# A nanobody against a helical face of a TfoX N-terminal domain

The surface covered by this nanobody lay on helices of a TfoX N-terminal domain-containing protein from Anaerolineae. It offered a patch of valine, leucine and isoleucine side chains, bordered by polar and charged groups, many of them acidic. All structures and binding effects described here, however plausible, were computed rather than measured.

Target sequence: MIHNDIVEDLEVVLRVALSQVAPDAVLMTKRMFGGAGFFVYGKIFAAWFRNDRLSLKLSEIDREYLLSLDDTAQSMMSAYIDVPTAWLTDPDALAPWLERSLAYSVKGK

Starting nanobody: QVQLQESGGGLVQAGGSLRLSCAASGSYVVLYRITWYRQAPGKQREWVATMGPRGELTYASSVEGRFTLSRDNAKNTVYLQMNSLKPEDTAVYYCNLRFLGVSYWGQGTQVTVSS

Structure prediction before any mutation:
């Protein structure tokens, strides 16, 4: 019950930020990892692992950069980094990182 | 950080109309679950209407058909249109924005409906 509210909230900010960098993308959510996975173009690019964080699937270089910032953490899955919680109410800050995540997750970069 | 300013309250005769506004700064209203509450003197706060994450609208049975909740993203403002007002609608009305378990409240705006 309560976890459904956080997934819906994350969907909203993801949808708003995606509209800036991938306006044709359709966000799909699946329950997985004991939490939720977020998909566009049939590829997972972000996840929620039953905490109060959003994790992005990113290249190694992008993961290393995010880990140098405040309020980030290595997620339970090696390819994912928890983004700063401030970005969850700041779709302008989140959007460039969704673009990087899509480039890695969809195009293999 | 997020600040809310309600306005549009006042004194009105029964059967009249008012439109309440809740202007937000510091964040985007499109991200939030939006709820109006009201509180009459000496009573507990009562839920009035909610706009959910996908824009779904739900209303308390006491106001359904008379009140309409809406959002203007360009003005970053939420509205509660109140028609066919009754003396029982007299209360301070509060706007609430909720996201990821955190709530933000306005100061409230007084609505007084005279018979």
């Amino acid at each position: 019950m309560i976890h459904n509210d956080i997934v819906e909230d994350l969907e909203v900010v993801l949808r708003v930020a995606l509209s800036q960098v991938a306006p044709d993308a359709v966000l799909m959510t699946k329950r997985m990892f004991g939490g939720a996975g977020f998909f566009v173009y049939g590829k997972i690019f972000a996840a929620w692992f039953r905490n109060d964080r959003l994790s992005l699937k990113l290249s190694e270089i992008d993961r290393e950069y995010l880990l140098s910032l405040d309020d980030t953490a290595q997620s339970m899955m090696s390819a994912y980094i928890d983004v700063p919680t401030a970005w969850l109410t700041d779709p302008d800050a989140l959007a460039p990182w969704l673009e990087r995540s899509l480039a890695y997750s969809v195009k293999g970069k | 950080q997020v600040q809310l300013q309600e306005s549009g309250g006042g004194l009105v005769q029964a059967g009249g109309s008012l439109r309440l506004s809740c202007a937000a700064s510091g964040s985007y209203v499109v991200l939030y679950r939006i709820t109006w509450y009201r509180q009459a003197p000496g009573k507990q706060r009562e839920w009035v209407a909610t706009m959910g994450p996908r824009g779904e609208l739900t209303y308390a049975s006491s106001v359904e058909g008379r009140f309409t909740l809406s959002r203007d993203n360009a003005k970053n403002t939420v509205y509660l249109q109140m028609n066919s007002l009754k003396p029982e609608d007299t209360a301070v009305y509060y706007c609430n924005l909720r996201f990821l378990g955190v709530s933000y409240w306005g100061q409230g705006t007084q609505v007084t409906v005279s018979s």

Residues are numbered sequentially along each chain, without an antibody numbering scheme. At the start, the binder's CDR1 loop reached target Glu8, Val13, Val16, Thr89, Pro91 and Asp92. CDR2 lay near target Glu11 and Arg15, while CDR3 covered target Ile6, Asp9, Val13, Leu88 and Thr89. Each trial made substitutions in the best binder so far, called the parent, and was compared with it.

## CDR3 and the neighboring loops

Trial 1 made Val30→Ile/Phe99→Arg. In CDR1, Val30 had rested on target Val16, while Phe99 in CDR3 had covered target Asp9, Val13, Leu88 and Thr89. Predicted affinity decreased sharply, and no reliable pose emerged. Burying arginine's charge among nonpolar groups may have been costly, although its effect was not isolated.

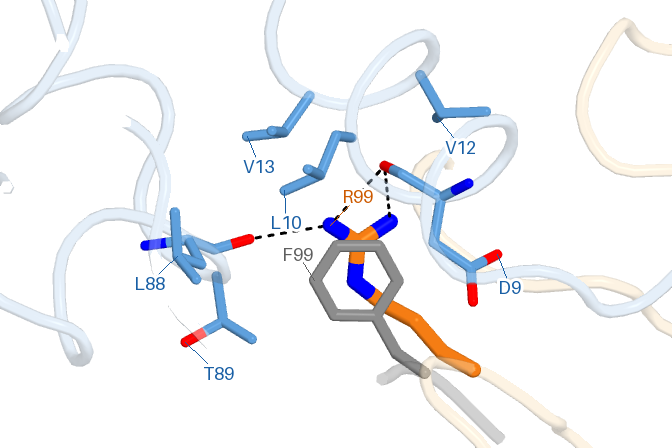
Phe99→Arg, with the old side chain in gray, the new one in orange, and target residues including Asp9, Val13 and Leu88 in blue. Dashes in these pictures mark polar contacts in a single prediction; the discussion ignores those that don't recur across predictions.

Trial 2 changed CDR1 with Leu31→Gln/Arg33→His. Leu31 had touched target Val13, Val16 and Thr89, and Arg33 had formed a salt bridge with target Glu8. The pair was computed to be strongly unfavorable, leaving the binder's placement uncertain. Weaker hydrophobic packing, loss of the charge pair, or both could have been responsible.

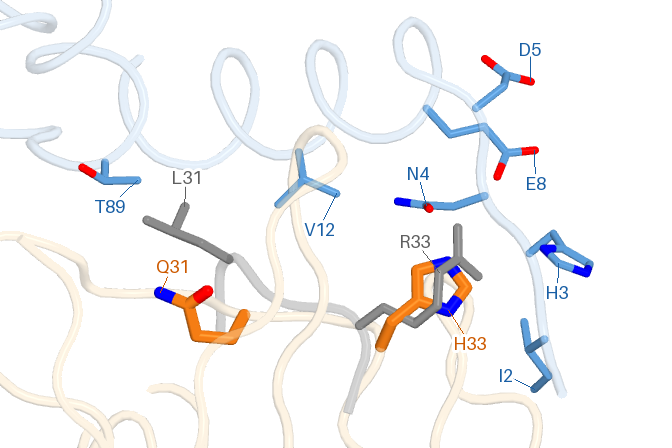
Leu31→Gln/Arg33→His near target Asp5, Glu8, Val12 and Thr89.

In trial 3, Phe99→Leu alone replaced the ring lying against target Asp9, Val13, Leu88 and Thr89. Predicted affinity increased, and this variant became the parent. Leucine kept only the contacts with target Asp9 and Val13. Elsewhere, binder Ser27 gained a hydrogen bond to the backbone of target Thr89, while binder Arg33 lost its salt bridge. The smaller hydrophobic side chain perhaps let the loops settle more comfortably, even though it touched less of the target.

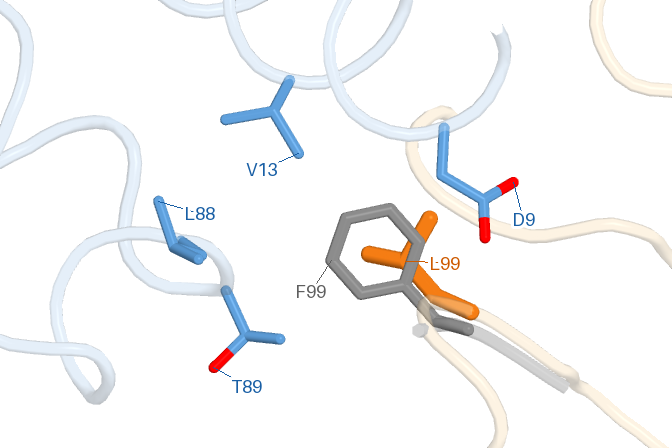
Phe99→Leu beside target Asp9, Val13, Leu88 and Thr89.

Trial 4 tested Arg54→His in CDR2, where arginine had paired with target Glu11 but also approached the positive charge of target Arg15. Predicted affinity was essentially unchanged, and the parent was kept. Histidine only grazed both residues, so removing an attraction and a repulsion together may have had little net effect.

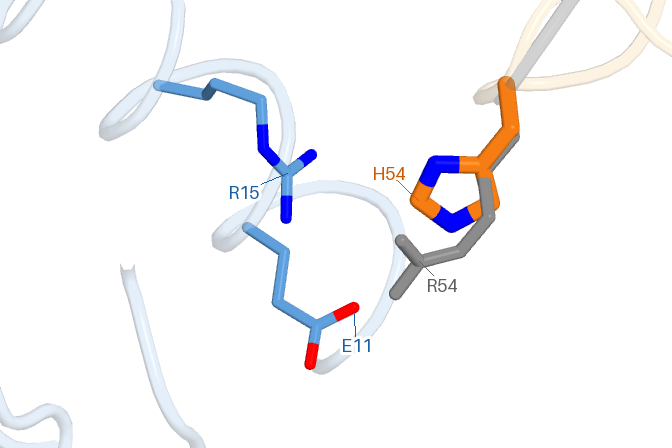
Arg54→His opposite target Glu11 and Arg15.

Pro53→Trp/Leu99→Lys followed in trial 5. Pro53 in CDR2 had brushed target Val12, and Leu99 had contacted target Asp9 and Val13. A large decrease in predicted affinity resulted, with no dependable pose. Lysine, like arginine before it, may have suited position 99 poorly despite the nearby aspartate, but the bulky tryptophan could also have obstructed binding.

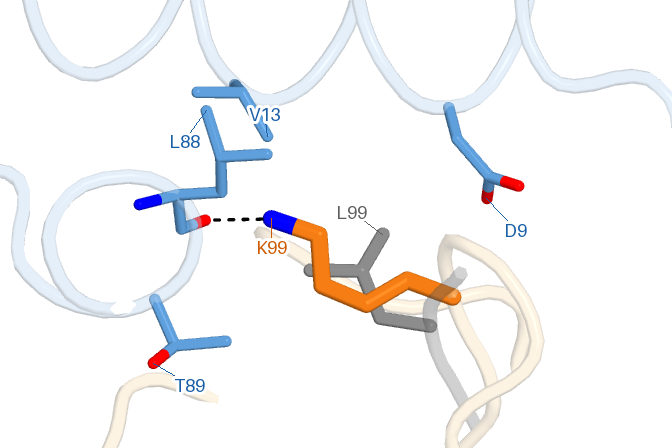
Leu99→Lys among target Asp9, Val13, Leu88 and Thr89.

Trial 6 combined Leu31→Asp/Leu100→Trp. In this parent, Leu31 lay against target Val16, Thr89 and Pro91. Leu100 in CDR3 nestled among target Ile6, Asp9, Leu10 and Leu88, its backbone hydrogen-bonded to that aspartate. The combination was computed to be highly unfavorable, and the complex could not be modelled with confidence. A buried carboxylate and an oversized ring were both plausible causes.

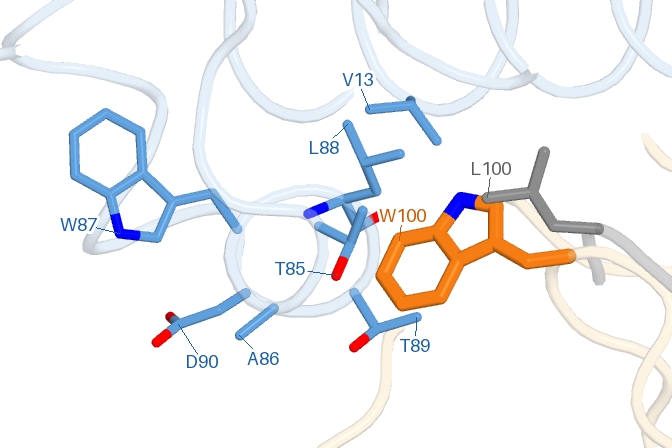
Leu100→Trp, laid onto the parent's pose, near target Val13, Leu88 and Thr89.

## CDR1 and the target's valine patch

Trial 7 introduced Tyr28→Asn/Leu31→Trp. Tyr28 had lain against target Pro91 and Asp92, hydrogen-bonding to the latter, and Leu31 had met target Val16, Thr89 and Pro91. Predicted affinity decreased steeply, and no convincing pose was found. Tryptophan may have crowded the leucine site, while asparagine offered less packing surface than tyrosine.

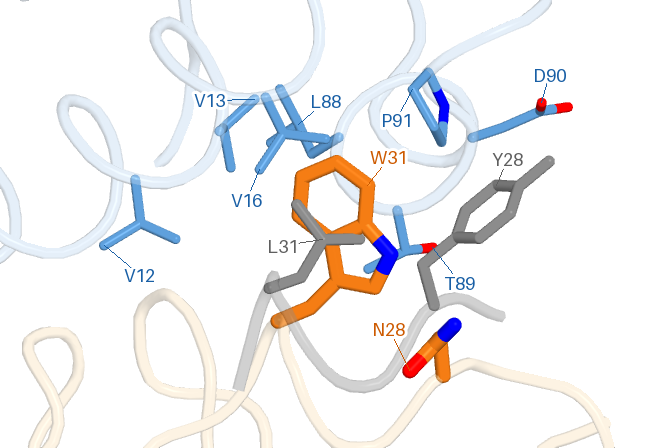
Tyr28→Asn/Leu31→Trp near target Val13, Val16, Thr89 and Pro91.

Trial 8 made Tyr28→Phe/Leu31→Met, replacing the same residues beside target Val16, Thr89, Pro91 and Asp92. This was computed to be unfavorable. Phe28 retained target Pro91 but lost Asp92, having no hydroxyl for the hydrogen bond. Met31 kept leucine's partners and added target Val13. The cost of ordering a flexible methionine may have outweighed that gain, although the two substitutions were not separated.

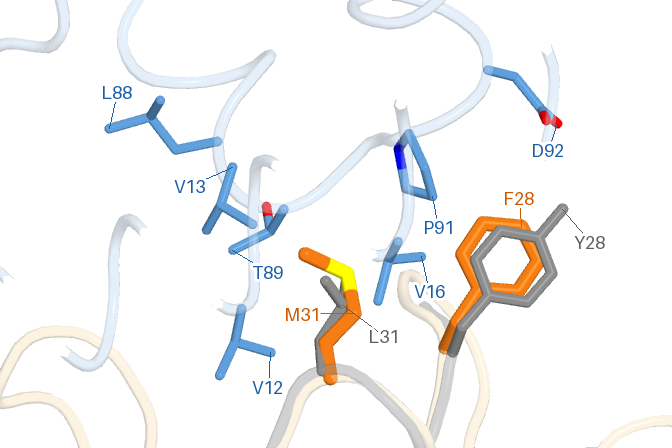
Tyr28→Phe/Leu31→Met beside target Val13, Val16, Pro91 and Asp92.

In trial 9, Arg33→Tyr/Leu99→Phe altered an arginine that now only skimmed target Glu8 and the leucine on target Asp9 and Val13. Predicted affinity decreased greatly, and the pose became uncertain. Restoring phenylalanine reversed an earlier gain, but the starting design had accommodated that ring, so Tyr33 probably contributed as well.

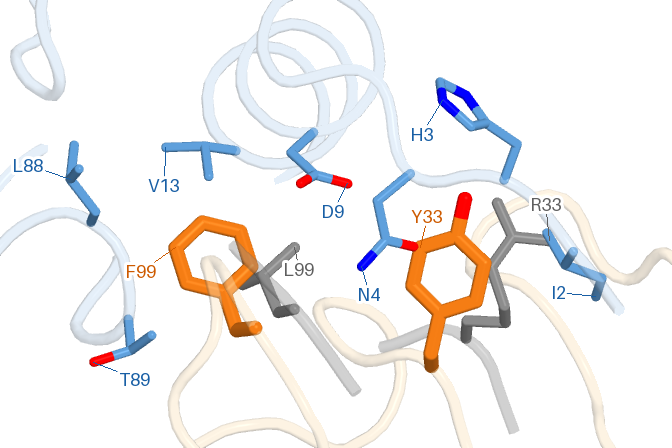
Arg33→Tyr/Leu99→Phe with target Asn4, Asp9, Val13 and Leu88.

Trial 10 tested Ser27→Asp/Tyr32→Ser. Ser27 had hydrogen-bonded to the backbone of target Thr89, which Tyr32 had touched only lightly. The pair was computed to be very unfavorable. The binder shifted, with Asp27 bonding to target Ser19 and Ser32 just reaching target Val12. New contacts formed, including a backbone hydrogen bond between binder Gln1 and target Thr89, but binder Val30 left target Val16 and binder Leu31 left target Thr89. One or both original residues may have held CDR1 in register.

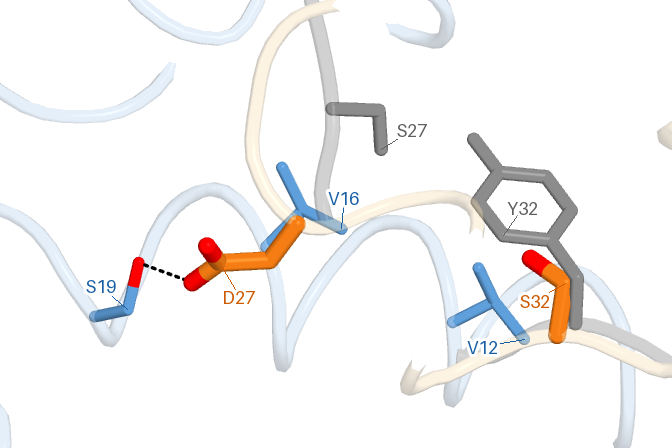
Ser27→Asp/Tyr32→Ser, with the parent laid onto the new pose, near target Val12, Val16 and Ser19.

Trial 11 used Ser27→Asp/Val30→Leu, changing the serine bonded to target Thr89 and the valine on target Val16. Predicted affinity decreased. Leu30 still met target Val16, but Asp27 made only glancing contact with target Thr89. The missing hydrogen bond was a likely factor, since a charged aspartate cannot donate one as serine can.

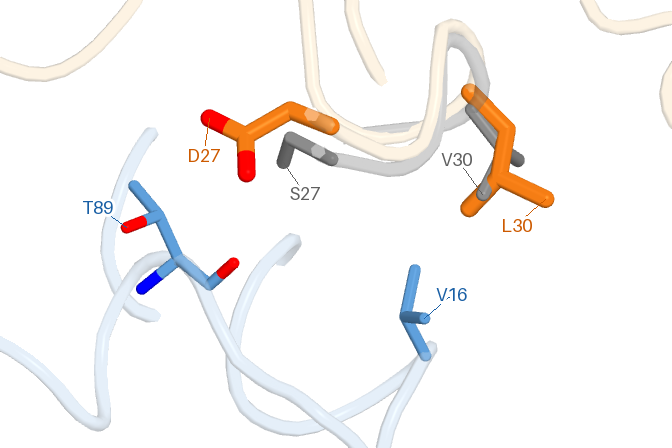
Ser27→Asp/Val30→Leu beside target Val16 and Thr89.

## Along the target's N-terminal helix

Trial 12 made Arg54→Phe/Leu100→Phe. Arg54 had faced target Glu11 and Arg15, and Leu100 had contacted target Ile6, Asp9, Leu10 and Leu88. The result was computed to be roughly neutral, so the parent stayed. Phe54 spread over target Glu8, Glu11, Val12 and Arg15, while Phe100 preserved leucine's interactions and added target Val13. These gains may have been offset in CDR1, where Ser27 lost its hydrogen bond and Leu31 parted from target Pro91.

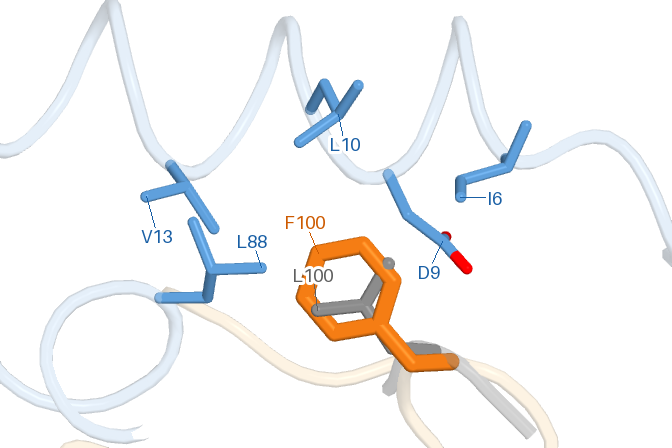
Leu100→Phe among target Ile6, Asp9, Leu10, Val13 and Leu88.

In trial 13, Leu31→Pro/Pro53→Gln replaced the leucine on target Val16, Thr89 and Pro91 and the proline just touching target Val12. Predicted affinity decreased by a wide margin, and the binder could not be placed reliably. Because proline restricts the backbone, adding one and removing another may have reshaped both loops.

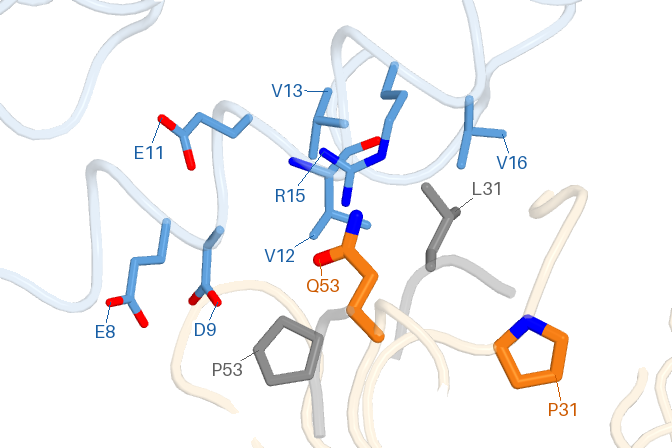
Leu31→Pro/Pro53→Gln, laid onto the parent's pose, along target Val12, Val13, Arg15 and Val16.

Trial 14 applied Val30→Ile/Leu31→Ile to neighbors that shared target Val16, with Leu31 also reaching target Thr89 and Pro91. The exchange was computed to be unfavorable. Both isoleucines met target Val16, and Ile31 kept target Thr89 but lost Pro91. Isoleucine branches closer to the backbone than leucine, so shape seemed to matter here as well as hydrophobicity.

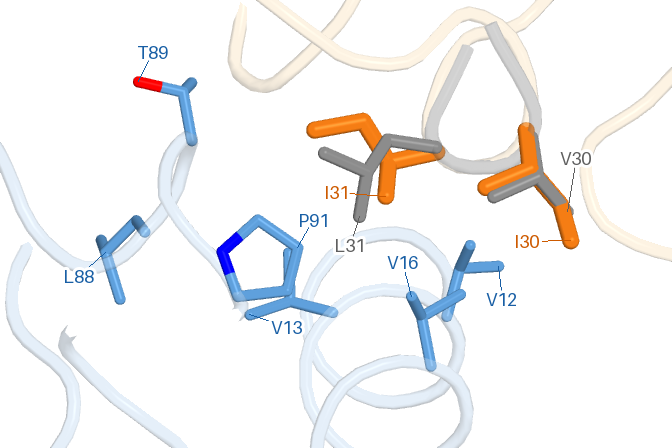
Val30→Ile/Leu31→Ile near target Val16, Thr89 and Pro91.

## The rim and the residues behind it

Trial 15 introduced Gly52→Thr/Ser103→Asp, in CDR2 and CDR3 respectively, where neither residue had touched the target consistently. Predicted affinity increased, and both substitutions entered the parent. The new side chains also lacked lasting target contacts, so direct interactions did not explain the gain. An effect on loop conformation was possible.

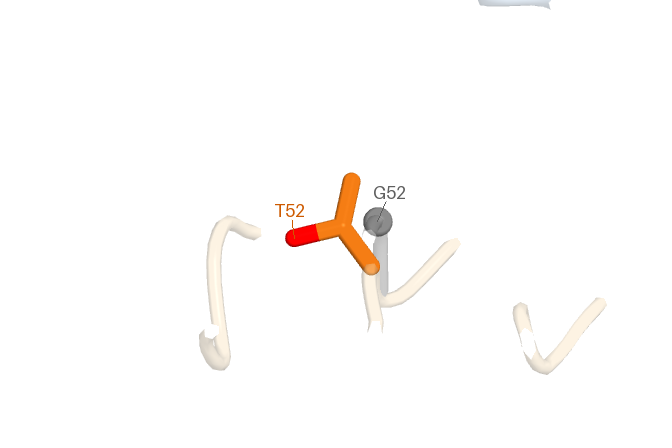
Gly52→Thr, with no target residue close enough to be drawn.

Trial 16 tested Tyr32→Thr alone, removing a ring that had scarcely reached target Thr89. The substitution was computed to be unfavorable. The binder moved, bringing its Thr32 and Leu31 onto target Val12 and its Val2 onto target Thr89. Binder Tyr28 exchanged target Pro91 and Asp92 for Val16, and binder Ser27 lost its hydrogen bond. Together with trial 10, this suggested that Tyr32 helped position CDR1 despite making little contact itself.

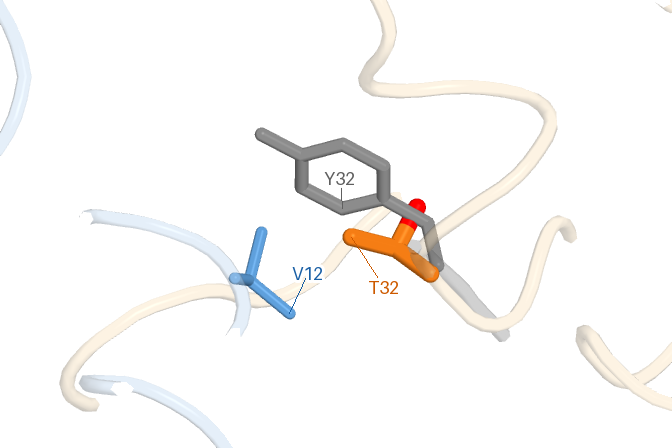
Tyr32→Thr, with the parent laid onto the new pose, beside target Val12.

Pro53→Leu/Leu99→Phe made up trial 17. Pro53 by now rested against target Val12, and Leu99 remained on target Asp9 and Val13. Predicted affinity decreased severely, with no trustworthy pose. Phenylalanine had been compatible with a defined pose at the start, so losing proline's compact, rigid ring probably added to the damage.

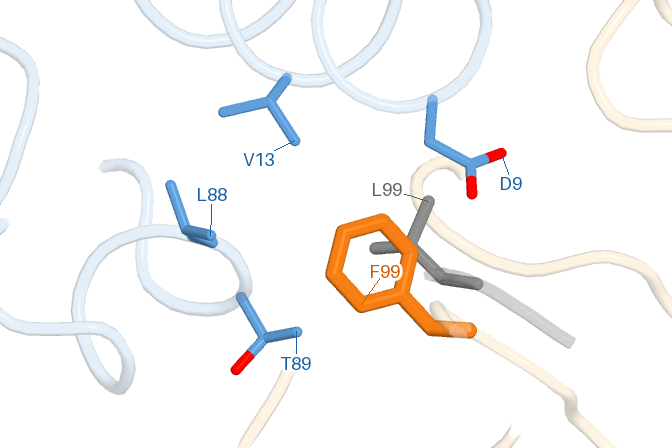
Leu99→Phe beside target Asp9, Val13, Leu88 and Thr89.

Trial 18 combined Tyr28→Pro/Thr50→Lys. Tyr28 had contacted target Pro91 and hydrogen-bonded to target Asp92, whereas Thr50 in CDR2 had no regular target partner. The pair was computed to be favorable and was carried forward. Pro28 touched only target Pro91, and Lys50 made no persistent contact, but binder Arg33 gained salt bridges to target Glu8 and Asp9. Proline may have stiffened CDR1, or lysine may have influenced Arg33 or complemented the acidic surface. Neither could be credited alone.

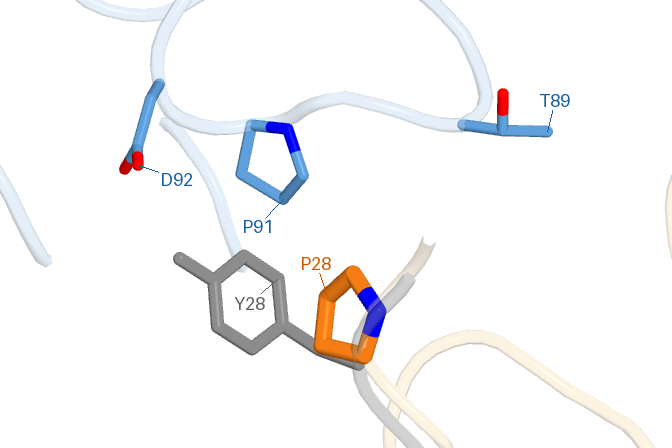
Tyr28→Pro near target Thr89, Pro91 and Asp92.

Trial 19 made Thr58→Glu/Gly101→Ala. Thr58 in CDR2 had lacked a stable target contact, and Gly101 in CDR3 had grazed target Asp9. Predicted affinity stayed about level, and the parent was retained. Glu58 found no consistent partner, while Ala101 only brushed target Asn4 and Asp9, suggesting that both positions were peripheral.

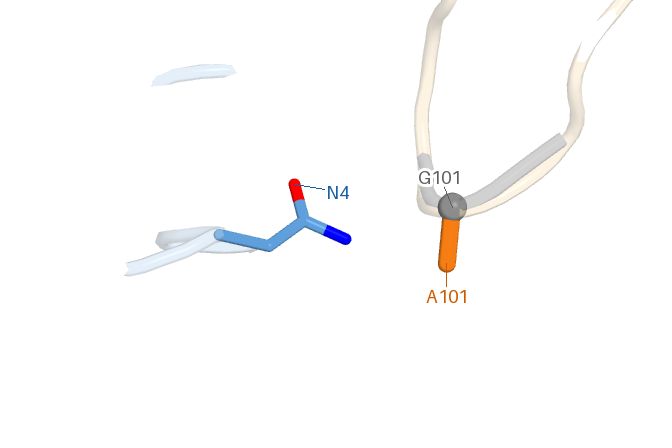
Gly101→Ala near target Asn4.

## The whole interface

The best design was that of trial 18, with a predicted affinity far above that of the start. It carried Tyr28→Pro/Thr50→Lys/Gly52→Thr/Phe99→Leu/Ser103→Asp.

Final nanobody: QVQLQESGGGLVQAGGSLRLSCAASGSPVVLYRITWYRQAPGKQREWVAKMTPRGELTYASSVEGRFTLSRDNAKNTVYLQMNSLKPEDTAVYYCNLRLLGVDYWGQGTQVTVSS

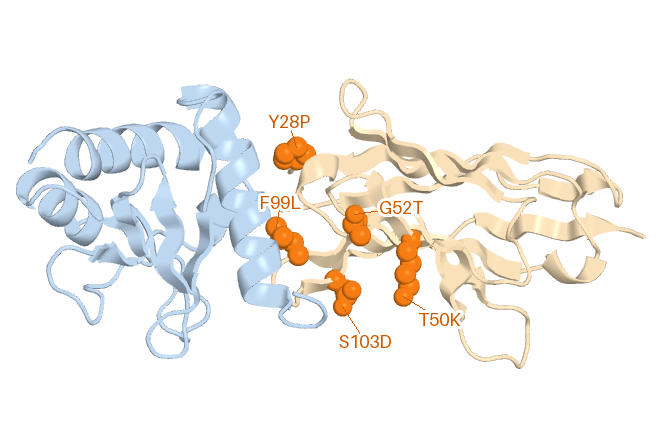
The final complex, with the target in pale blue, the binder in pale orange and the side chains that differ from the start as orange spheres.

The predictions favored a binder that covered this target's nonpolar patch with moderately sized aliphatic side chains. In CDR1, Val30 met target Val16, and Leu31 spanned target Val12, Val16, Thr89 and Pro91. In CDR3, Leu99 lay on target Asp9 and Val13, and Leu100 contacted target Ile6, Leu10 and Leu88 while its backbone bonded to target Asp9. Leucine was preferred to phenylalanine at binder position 99, whereas phenylalanines at positions 54 and 100 were tolerated together without benefit.

Around that core, the favored design had a small hydrogen-bonding residue, Ser27, at the backbone of target Thr89, and a positive one, Arg33, facing target Glu8 and Asp9. Binder Pro28 and Pro53 rested on target Pro91 and Val12 respectively, and binder Tyr32 appeared to support the pose. Positions with no lasting target contact also offered gains.

The predictions argued against a small polar residue at binder position 32 and, with less certainty because these substitutions came in pairs, against charge at positions 31 and 99, aspartate at 27, tryptophan at 100, and replacement of Val30, Leu31, Arg33 or Pro53. Overall, they favored well-fitting side chains on well-positioned loops over simply adding contacts.